# Designing an antibody Fv against a putative quinol monooxygenase

Target, a bacterial putative quinol monooxygenase: MSSDNQAITVLGQVRAKARHEADVRAGLQALIEPARLESGCISYEMFEDVEHTGSFYFVEEWESQSALHLHVKRLQPHMNKILPMLSQQLQISVIRPPE

Starting heavy (HC) and light (LC) chains, each numbered sequentially: VH: QVQLKESGPGLVAPSQSLSITCTVSGFSITDYDANWVRQPPEKGLEWLGMIEVDGSISYNSALKSRLSITKDNSKSQVFLKMNSLQTDDTARYYCAMYHYDYLTVYWGQGTLVTVSA VL: NIMMTQSPSSLAVSAGEKVTMSCKSSQSLYLLVYKKNDLAWYQQKPGQSPKLLIYWASNRASGVPDRFTGSGSGTDFTLTINSVQTEDLAVYYCHQDLDGTTFGGGTKLEIK

Modelled complex:
């Protein structure tokens, strides 16, 4: 098993349905401060695409895989409320520097 | 060699308390969610509670008032205490370790606890 | 807690037959970050501890034969045994660990 010492970067893209942009933005914004307070959260940032209203991006950094594990479990109930308002499947990638 | 071994009292009188220790060898428990599960004779698996990698604890809501789970990472041990036992608490009690990779799971052989007057 | 409902509670088939069993959860088990369902299937043979068969709803654990196939997503999941063998006599449990850890009631498989 690899060591659980390496920081992990997560990139997410969320696209709201027409007429749901404000609700999705508010729902996603509400996730930020709780996530930043979680053990092992290095950073948790949300962005909106300047050319496409309702397209949101997340850039997250976690200290370890175990920190991300706990966040993933805690996030799920909140995202379940948002999912019906999305126009496409979520795009989420767990990434690292290339070797 | 990976091993989980539950150690408990075997026989307990009604209204008394149960204490079980899960002792782990072959891996570090710090990367696992530690779970307690019981199985009454000829019945299904019932989750009792867990202690997560960050020390957060959750319990089966129907049993919460009677349960306490703790761990000692340095000794590779997880502890279950259950109060106010009744005969329907007779079961095999398992510890199960779930790694945060979602594919590595270890189960002990379980220890039988019989609650009888 | 997330409720897990399995059906049927028991069944008996002859060796070589195909078996299908169902598991339903009260909430979606699809983890958005991992793009996978947090649903596992366990096999418990008589007198033994539970053994992981399927993780992530459809991935066979190490050493599990090809005849075991997991499928489904969200709230509805299926375990299929394509050609049942006599050693498959067991109770099969579905399991989630998204919110607490809960098991279905089990499906008991008997071989005629």
């Amino acid at each position: 098993m690899s060591s659980d010492n390496q920081a992990i970067t997560v990139l997410g893209q969320v696209r709201a349905k027409a007429r749901h942009e404000a609700d999705v933005r508010a729902g996603l914004q509400a996730l930020i401060e709780p996530a930043r307070l979680e053990s092992g959260c290095i950073s948790y940032e949300m962005f909106e695409d300047v050319e496409h209203t309702g397209s949101f991006y997340f850039v997250e950094e976690w200290e370890s895989q175990s920190a991300l594990h706990l966040h993933v479990k805690r996030l799920q109930p909140h995202m379940n409320k948002i999912l019906p308002m999305l126009s496409q499947q979520l795009q989420i990638s767990v990434i690292r520097p290339p070797e | 060699q990976v091993q989980l071994k539950e150690s408990g009292p075997g026989l307990v009188a009604p209204s008394q308390s149960l204490s079980i220790t899960c002792t782990v060898s072959g891996f570090s428990i710090t990367d696992y969610d530690a779970n307690w599960v019981r199985q009454p004779p000829e019945k299904g698996l019932e989750w009792l509670g867990m202690i997560e990698v960050d020390g957060s604890i959750s319990y089966n809501s129907a049993l919460k008032s009677r349960l306490s789970i703790t761990k000692d990472n340095s000794k590779s041990q997880v502890f279950l205490k259950m109060n106010s036992l009744q005969t329907d608490d007779t079961a095999r009690y398992y510890c199960a370790m779930y790694h945060y990779d979602y594919l590595t799971v270890y189960w002990g052989q379980g220890t039988l606890v019989t609650v009888s007057a | 807690n997330i409720m897990m409902t399995q059906s049927p509670s028991s069944l008996a088939v002859s060796a070589g037959e195909k078996v299908t069993m169902s598991c339903k959860s009260s909430q979606s088990l699809y983890l958005l970050v991992y793009k996978k369902n947090d649903l596992a299937w366990y096999q418990q043979k008589p007198g033994q501890s539970p053994k992981l068969l399927i993780y992530w709803a459809s991935n066979r654990a190490s050493g599990v034969p090809d005849r075991f196939t997991g499928s489904g997503s969200g709230t509805d999941f299926t375990l299929t045994i394509n050609s049942v063998q006599t050693e498959d006599l067991a109770v099969y449990y579905c399991h989630q660990d998204l919110d607490g850890t809960t098991f279905g009631g089990g499906t008991k498989l008997e071989i005629k």

None of these binders has been made or tested; all structures and binding effects are predictions.

## 1. HC E52Q/LC V33Y

HC E52, in CDR-H2, touches target L70 and forms salt bridges with K73 and R74. LC V33, in CDR-L1, meets target V72 and I92. Is predicted binding lower or higher after both mutations?

Result: Higher. This candidate becomes the baseline.

Q52 keeps only the L70 contact, while Y33 additionally reaches target V10 and L68. The ring may fill a hydrophobic pocket between helix and strands, though neither mutation is tested alone.

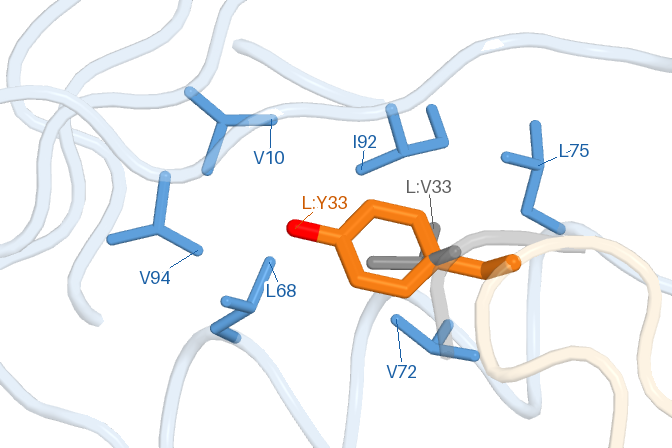
LC V33Y near target V10, L68, V72 and I92, with the old side chain gray, the new one orange and target residues blue. Each close-up shows one of several predicted models, with close polar atoms joined by dashes; the text counts only contacts that most of the models share.

## 2. LC L32S

LC L32 lies against target M79, L83 and L90, and its backbone hydrogen-bonds to Q76. If we introduce serine, should we expect improvement?

Result: Yes, a large one. This is the new baseline.

S32 keeps the backbone bond and L83 contact and adds a hydrogen bond to Q76. LC K35 gains one to the target L90 backbone. A small polar residue probably lets the loop settle more closely.

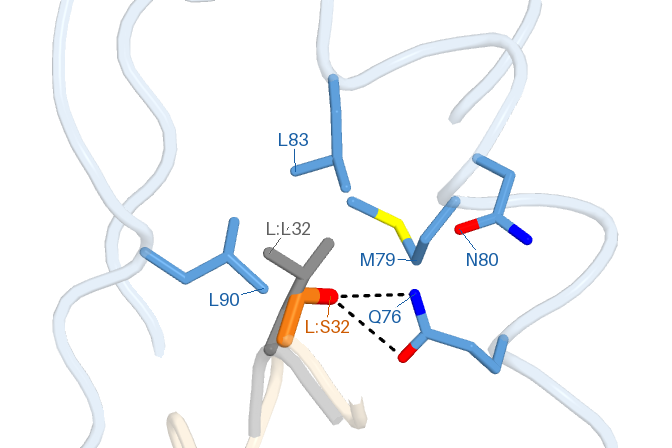
LC L32S near target Q76, M79, L83 and L90.

## 3. LC S32L/Y34F

LC S32 hydrogen-bonds to target Q76; LC Y34 bonds to target H69 and touches V72. Is this candidate predicted to bind better?

Result: No, far worse. The baseline stays.

Leucine loses the side-chain bond to Q76, and phenylalanine contacts L68, H69 and V72 without hydrogen bonding. Undoing the previous gain could explain the decline, leaving the effect of F34 unclear.

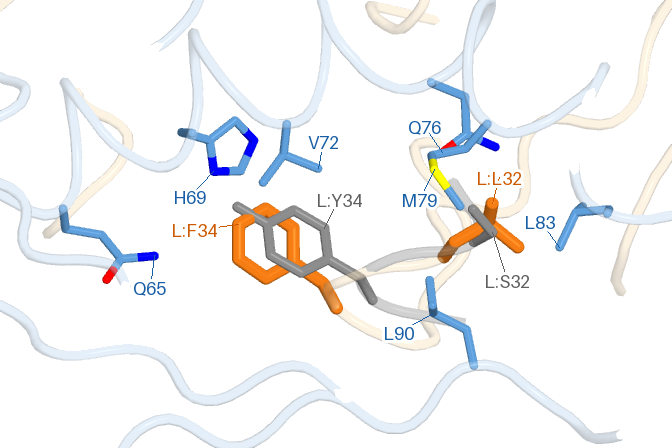
LC S32L/Y34F near target H69, V72, Q76 and L83.

## 4. HC Y102G/LC S32V

HC Y102, in CDR-H3, grazes target S3 and D4, while LC S32 engages Q76 and L83. Is modelled binding lower or higher afterward?

Result: Lower. Neither mutation is kept.

G102 makes no stable contact. V32 touches target Q76, L83 and L90 but bonds only through its backbone, and LC K35 loses its bond to L90. The missing hydroxyl may matter, though glycine could also loosen CDR-H3.

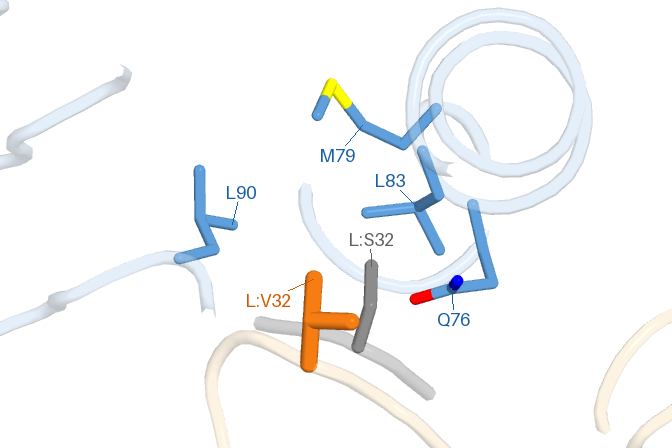
LC S32V near target Q76, L83 and L90.

## 5. LC W56Y

LC W56, in CDR-L2, only brushes target H69. Should we expect tyrosine to improve binding?

Result: No, expect no meaningful change. W56 remains.

Tyrosine brushes H69 just as lightly, suggesting that this peripheral position accepts either ring.

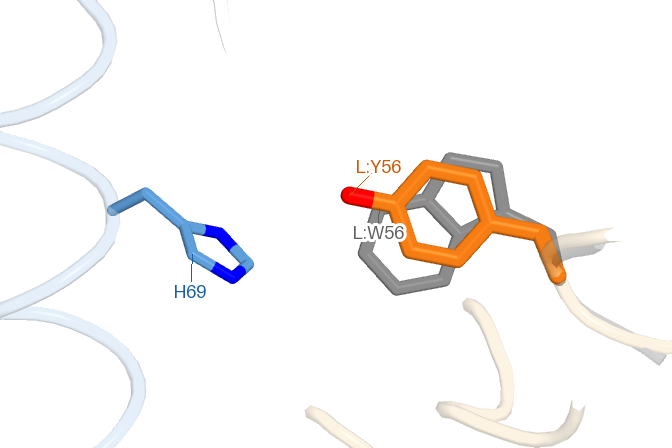
LC W56Y beside target H69.

## 6. LC L31S

LC L31 rests against V72 and Q76 on a target helix. Does the binder do better in the prediction with serine?

Result: No, much worse. L31 stays.

S31 has no lasting contact, the binder shifts, and LC S32 loses target Q76 and L83. Leucine probably braces the loop against the helix.

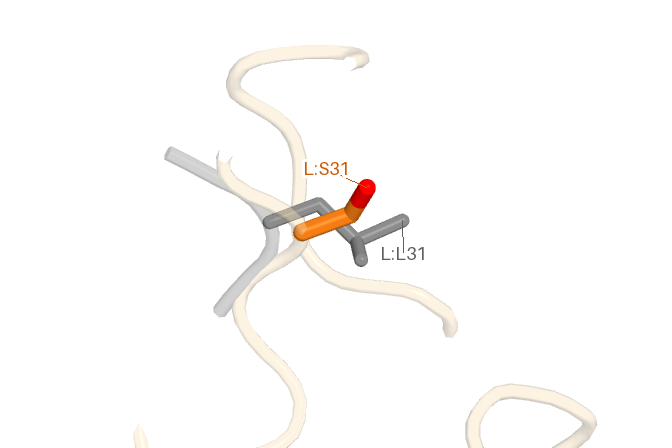
LC L31S, with the old binder laid onto the new pose and no target residue close enough to draw.

## 7. LC L31F

Phenylalanine now replaces the same leucine beside target V72 and Q76. Is predicted binding lower or higher?

Result: Far lower. The baseline is unchanged.

No reliable binding arrangement emerges, so contacts cannot explain the decline. A rigid ring may fit this space poorly.

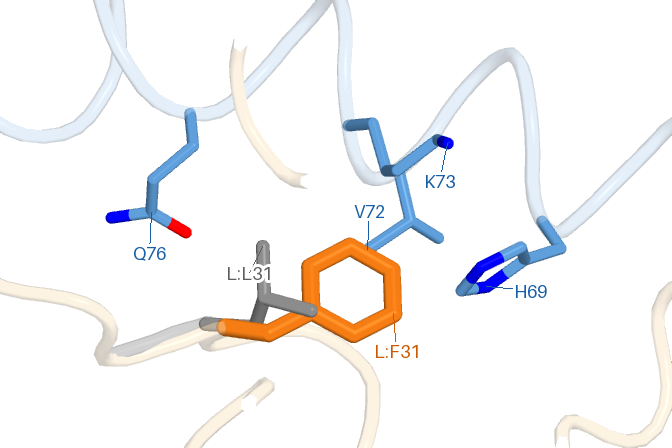
LC L31F laid onto the earlier design's pose, near target H69, V72, K73 and Q76.

## 8. LC L31W

If tryptophan takes over from LC L31 at target V72 and Q76, should we expect improvement?

Result: No, expect a steep decline. Leucine is retained.

W31 also reaches target H69 and K73, but LC D97 loses its backbone bond to K73 and LC K35 leaves Q89. Together, the three substitutions suggest that this site needs a medium-sized hydrophobic residue.

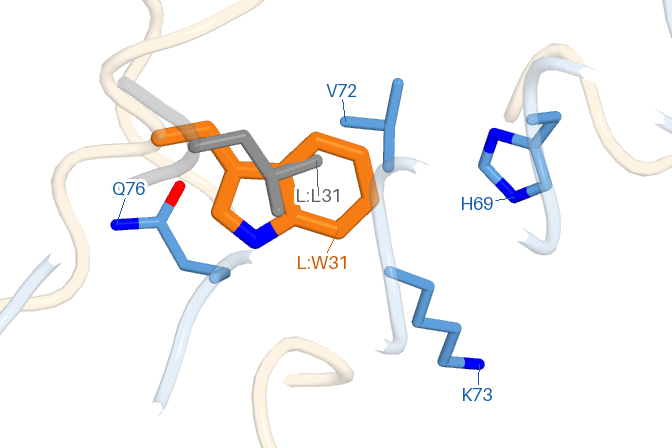
LC L31W near target H69, V72, K73 and Q76.

## 9. LC Y33R/D97F

LC Y33 nestles among target V10, L68, V72, L75 and I92. In CDR-L3, the LC D97 backbone bonds to target K73. Is this candidate predicted to bind better?

Result: No, far worse. Both mutations are dropped.

Its placement on the target is uncertain. Burying arginine among hydrophobic residues is plausibly costly, as is removing an acid near K73, but the effects cannot be separated.

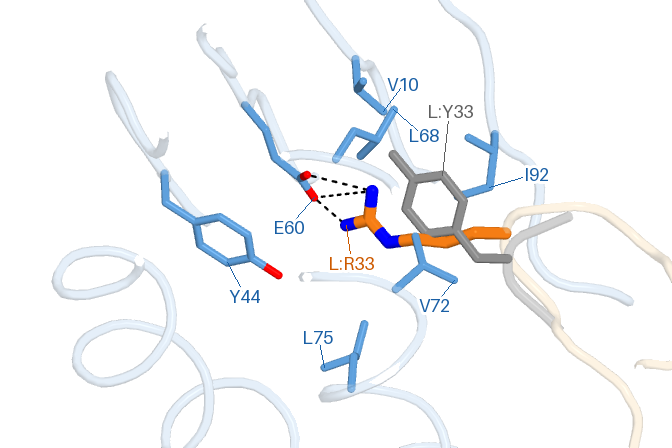
LC Y33R near target V10, L68, V72, L75 and I92.

## 10. LC Y34T

LC Y34 hydrogen-bonds to target H69 and leans on V72. Is computed binding lower or higher with threonine?

Result: Much lower. Y34 stays.

T34 hardly reaches V72 and loses H69, while LC K35 loses its bond to target L90. Threonine has a hydroxyl but apparently lacks the length to use it here.

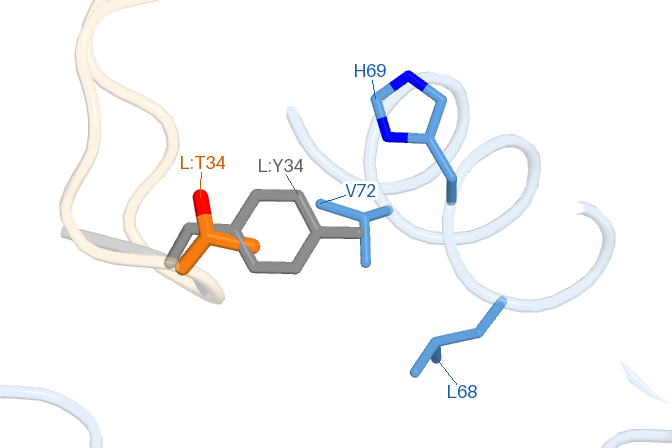
LC Y34T near target L68, H69 and V72.

## 11. HC Y100T/LC L98R

HC Y100, in CDR-H3, covers target Q65 and H69. LC L98 skims target K73 and Q76. Should we expect these mutations to help?

Result: No, expect a large decline. The baseline holds.

T100 bonds to target S66 and keeps H69 but loses Q65. R98 makes only glancing contacts and brings positive charge near K73. Either change could be responsible.

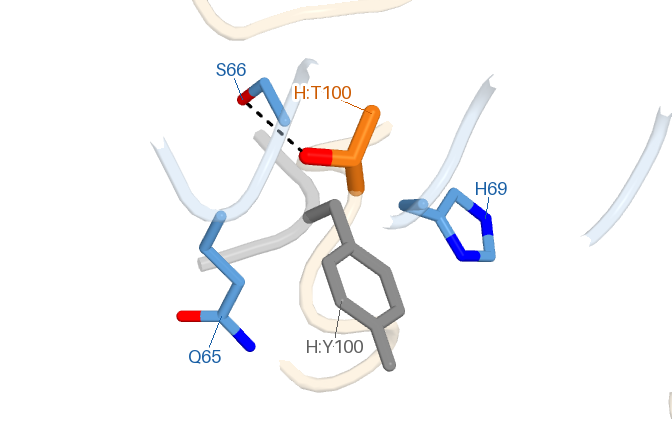
HC Y100T near target Q65, S66 and H69.

## 12. HC D54N/LC Y34H

HC D54 touches target L70 and forms a salt bridge with R74; LC Y34 engages target H69 and V72. Is modelled binding better with both replaced?

Result: No, far worse. Neither is carried forward.

The complex cannot be modelled with confidence. Asparagine lacks the charge to pair with R74, and histidine is shorter than tyrosine, so both are possible causes.

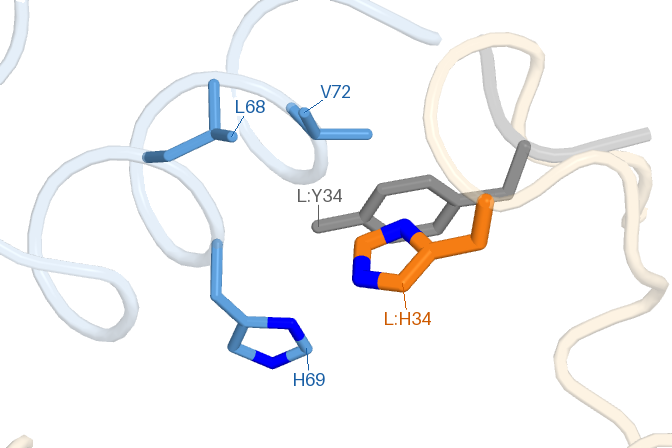
LC Y34H near target L68, H69 and V72.

## 13. HC Y100K

HC Y100 spans target Q65 and H69. Is predicted binding lower or higher with lysine?

Result: Lower. Tyrosine stays.

K100 retains only H69. A flexible chain probably covers this helix surface less well than a flat ring.

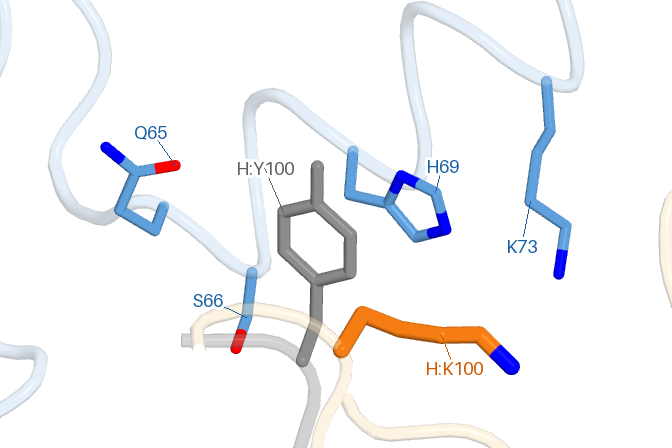
HC Y100K near target Q65, S66, H69 and K73.

## 14. HC Y100L

If leucine replaces HC Y100 against target Q65 and H69, should we expect improvement?

Result: No, expect a decline. The baseline stands.

L100 touches target S66, H69 and L70, and its backbone bonds to H69. Like threonine and lysine, however, it misses Q65, suggesting that the ring's reach matters.

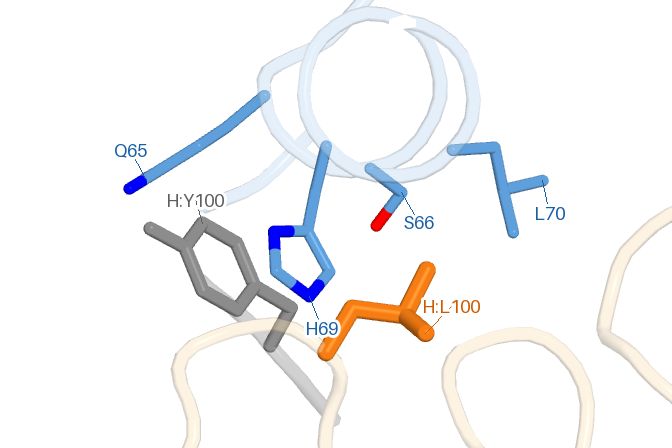
HC Y100L near target Q65, S66, H69 and L70.

## 15. HC D31G/LC Y33F

HC D31, in CDR-H1, sits near the similarly negative target D4. LC Y33 occupies the hydrophobic pocket around target V10 and I92. Is this candidate predicted to bind better?

Result: Yes, better. It becomes the baseline.

G31 removes the like-charge pairing and grazes target S66. F33 keeps V10, L68, V72 and I92, though not L75. Less repulsion, shedding a hydroxyl in nonpolar surroundings, or both may explain the gain.

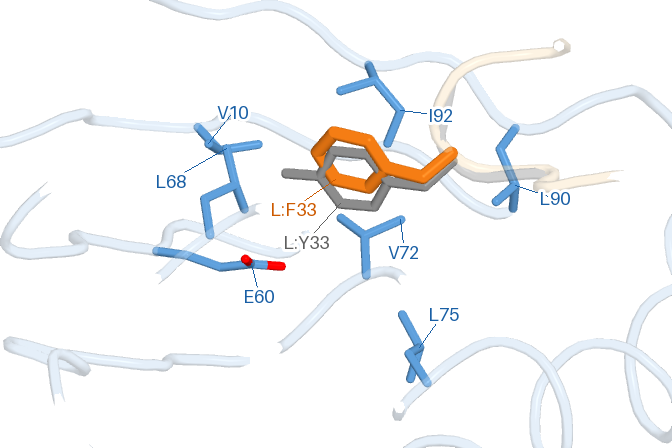
LC Y33F near target V10, L68, V72 and I92.

## 16. HC D54E/LC F33I

HC D54 contacts target L70 and R74, and LC F33 fills the pocket. Is predicted binding lower or higher after both mutations?

Result: Far lower. Both are discarded.

The binder shifts. E54 meets target A67 instead, HC S56 loses its bond to R74, and I33 touches V72, L75 and I92 but misses V10 and L68. Either the longer acid or the smaller pocket residue could be responsible.

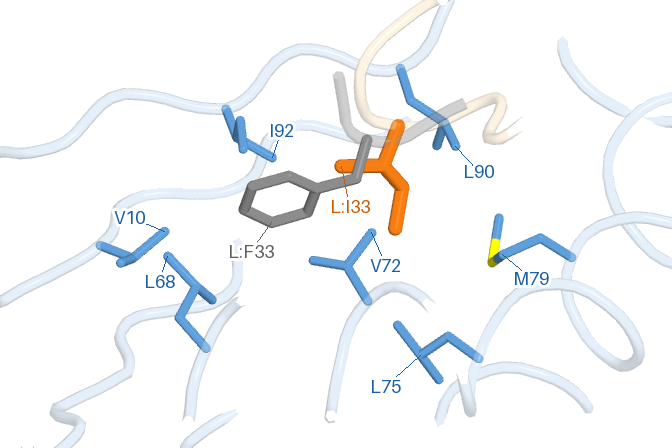
LC F33I near target V10, L68, V72, L75 and I92.

## The final design

Candidate 15 is best overall, carrying HC D31G/E52Q and LC L32S/V33F. It is predicted to bind far better than the start, with a confidently modelled interface.

Final sequences: VH: QVQLKESGPGLVAPSQSLSITCTVSGFSITGYDANWVRQPPEKGLEWLGMIQVDGSISYNSALKSRLSITKDNSKSQVFLKMNSLQTDDTARYYCAMYHYDYLTVYWGQGTLVTVSA VL: NIMMTQSPSSLAVSAGEKVTMSCKSSQSLYLSFYKKNDLAWYQQKPGQSPKLLIYWASNRASGVPDRFTGSGSGTDFTLTINSVQTEDLAVYYCHQDLDGTTFGGGTKLEIK

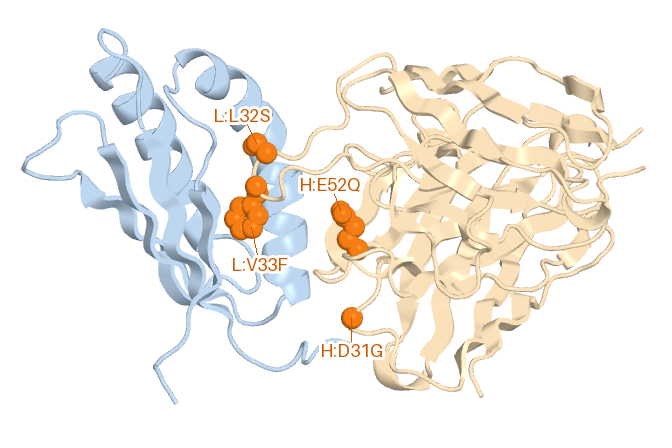
The final complex, with the target pale blue, the binder pale orange and side chains that differ from the start as orange spheres.

## What this target wants

The predictions favor an interface centered on CDR-L1: leucine at LC 31 and serine at LC 32 against target Q76, and tyrosine at LC 34 reaching H69 and V72. They also favor an aromatic LC 33 among target V10, L68, V72 and I92, although that position was only changed alongside others. LC K35 and D97 add hydrogen bonds to target L90 and K73.

On the heavy chain, they favor Y100 across target Q65 and H69. Paired mutations more tentatively support keeping HC D54 beside target R74 and removing the acid at HC 31.

The predictions argue against serine or large rings at LC 31, hydrophobic replacements for LC S32, shortening LC Y34, losing the HC Y100 ring and, probably, placing charge in the hydrophobic pocket.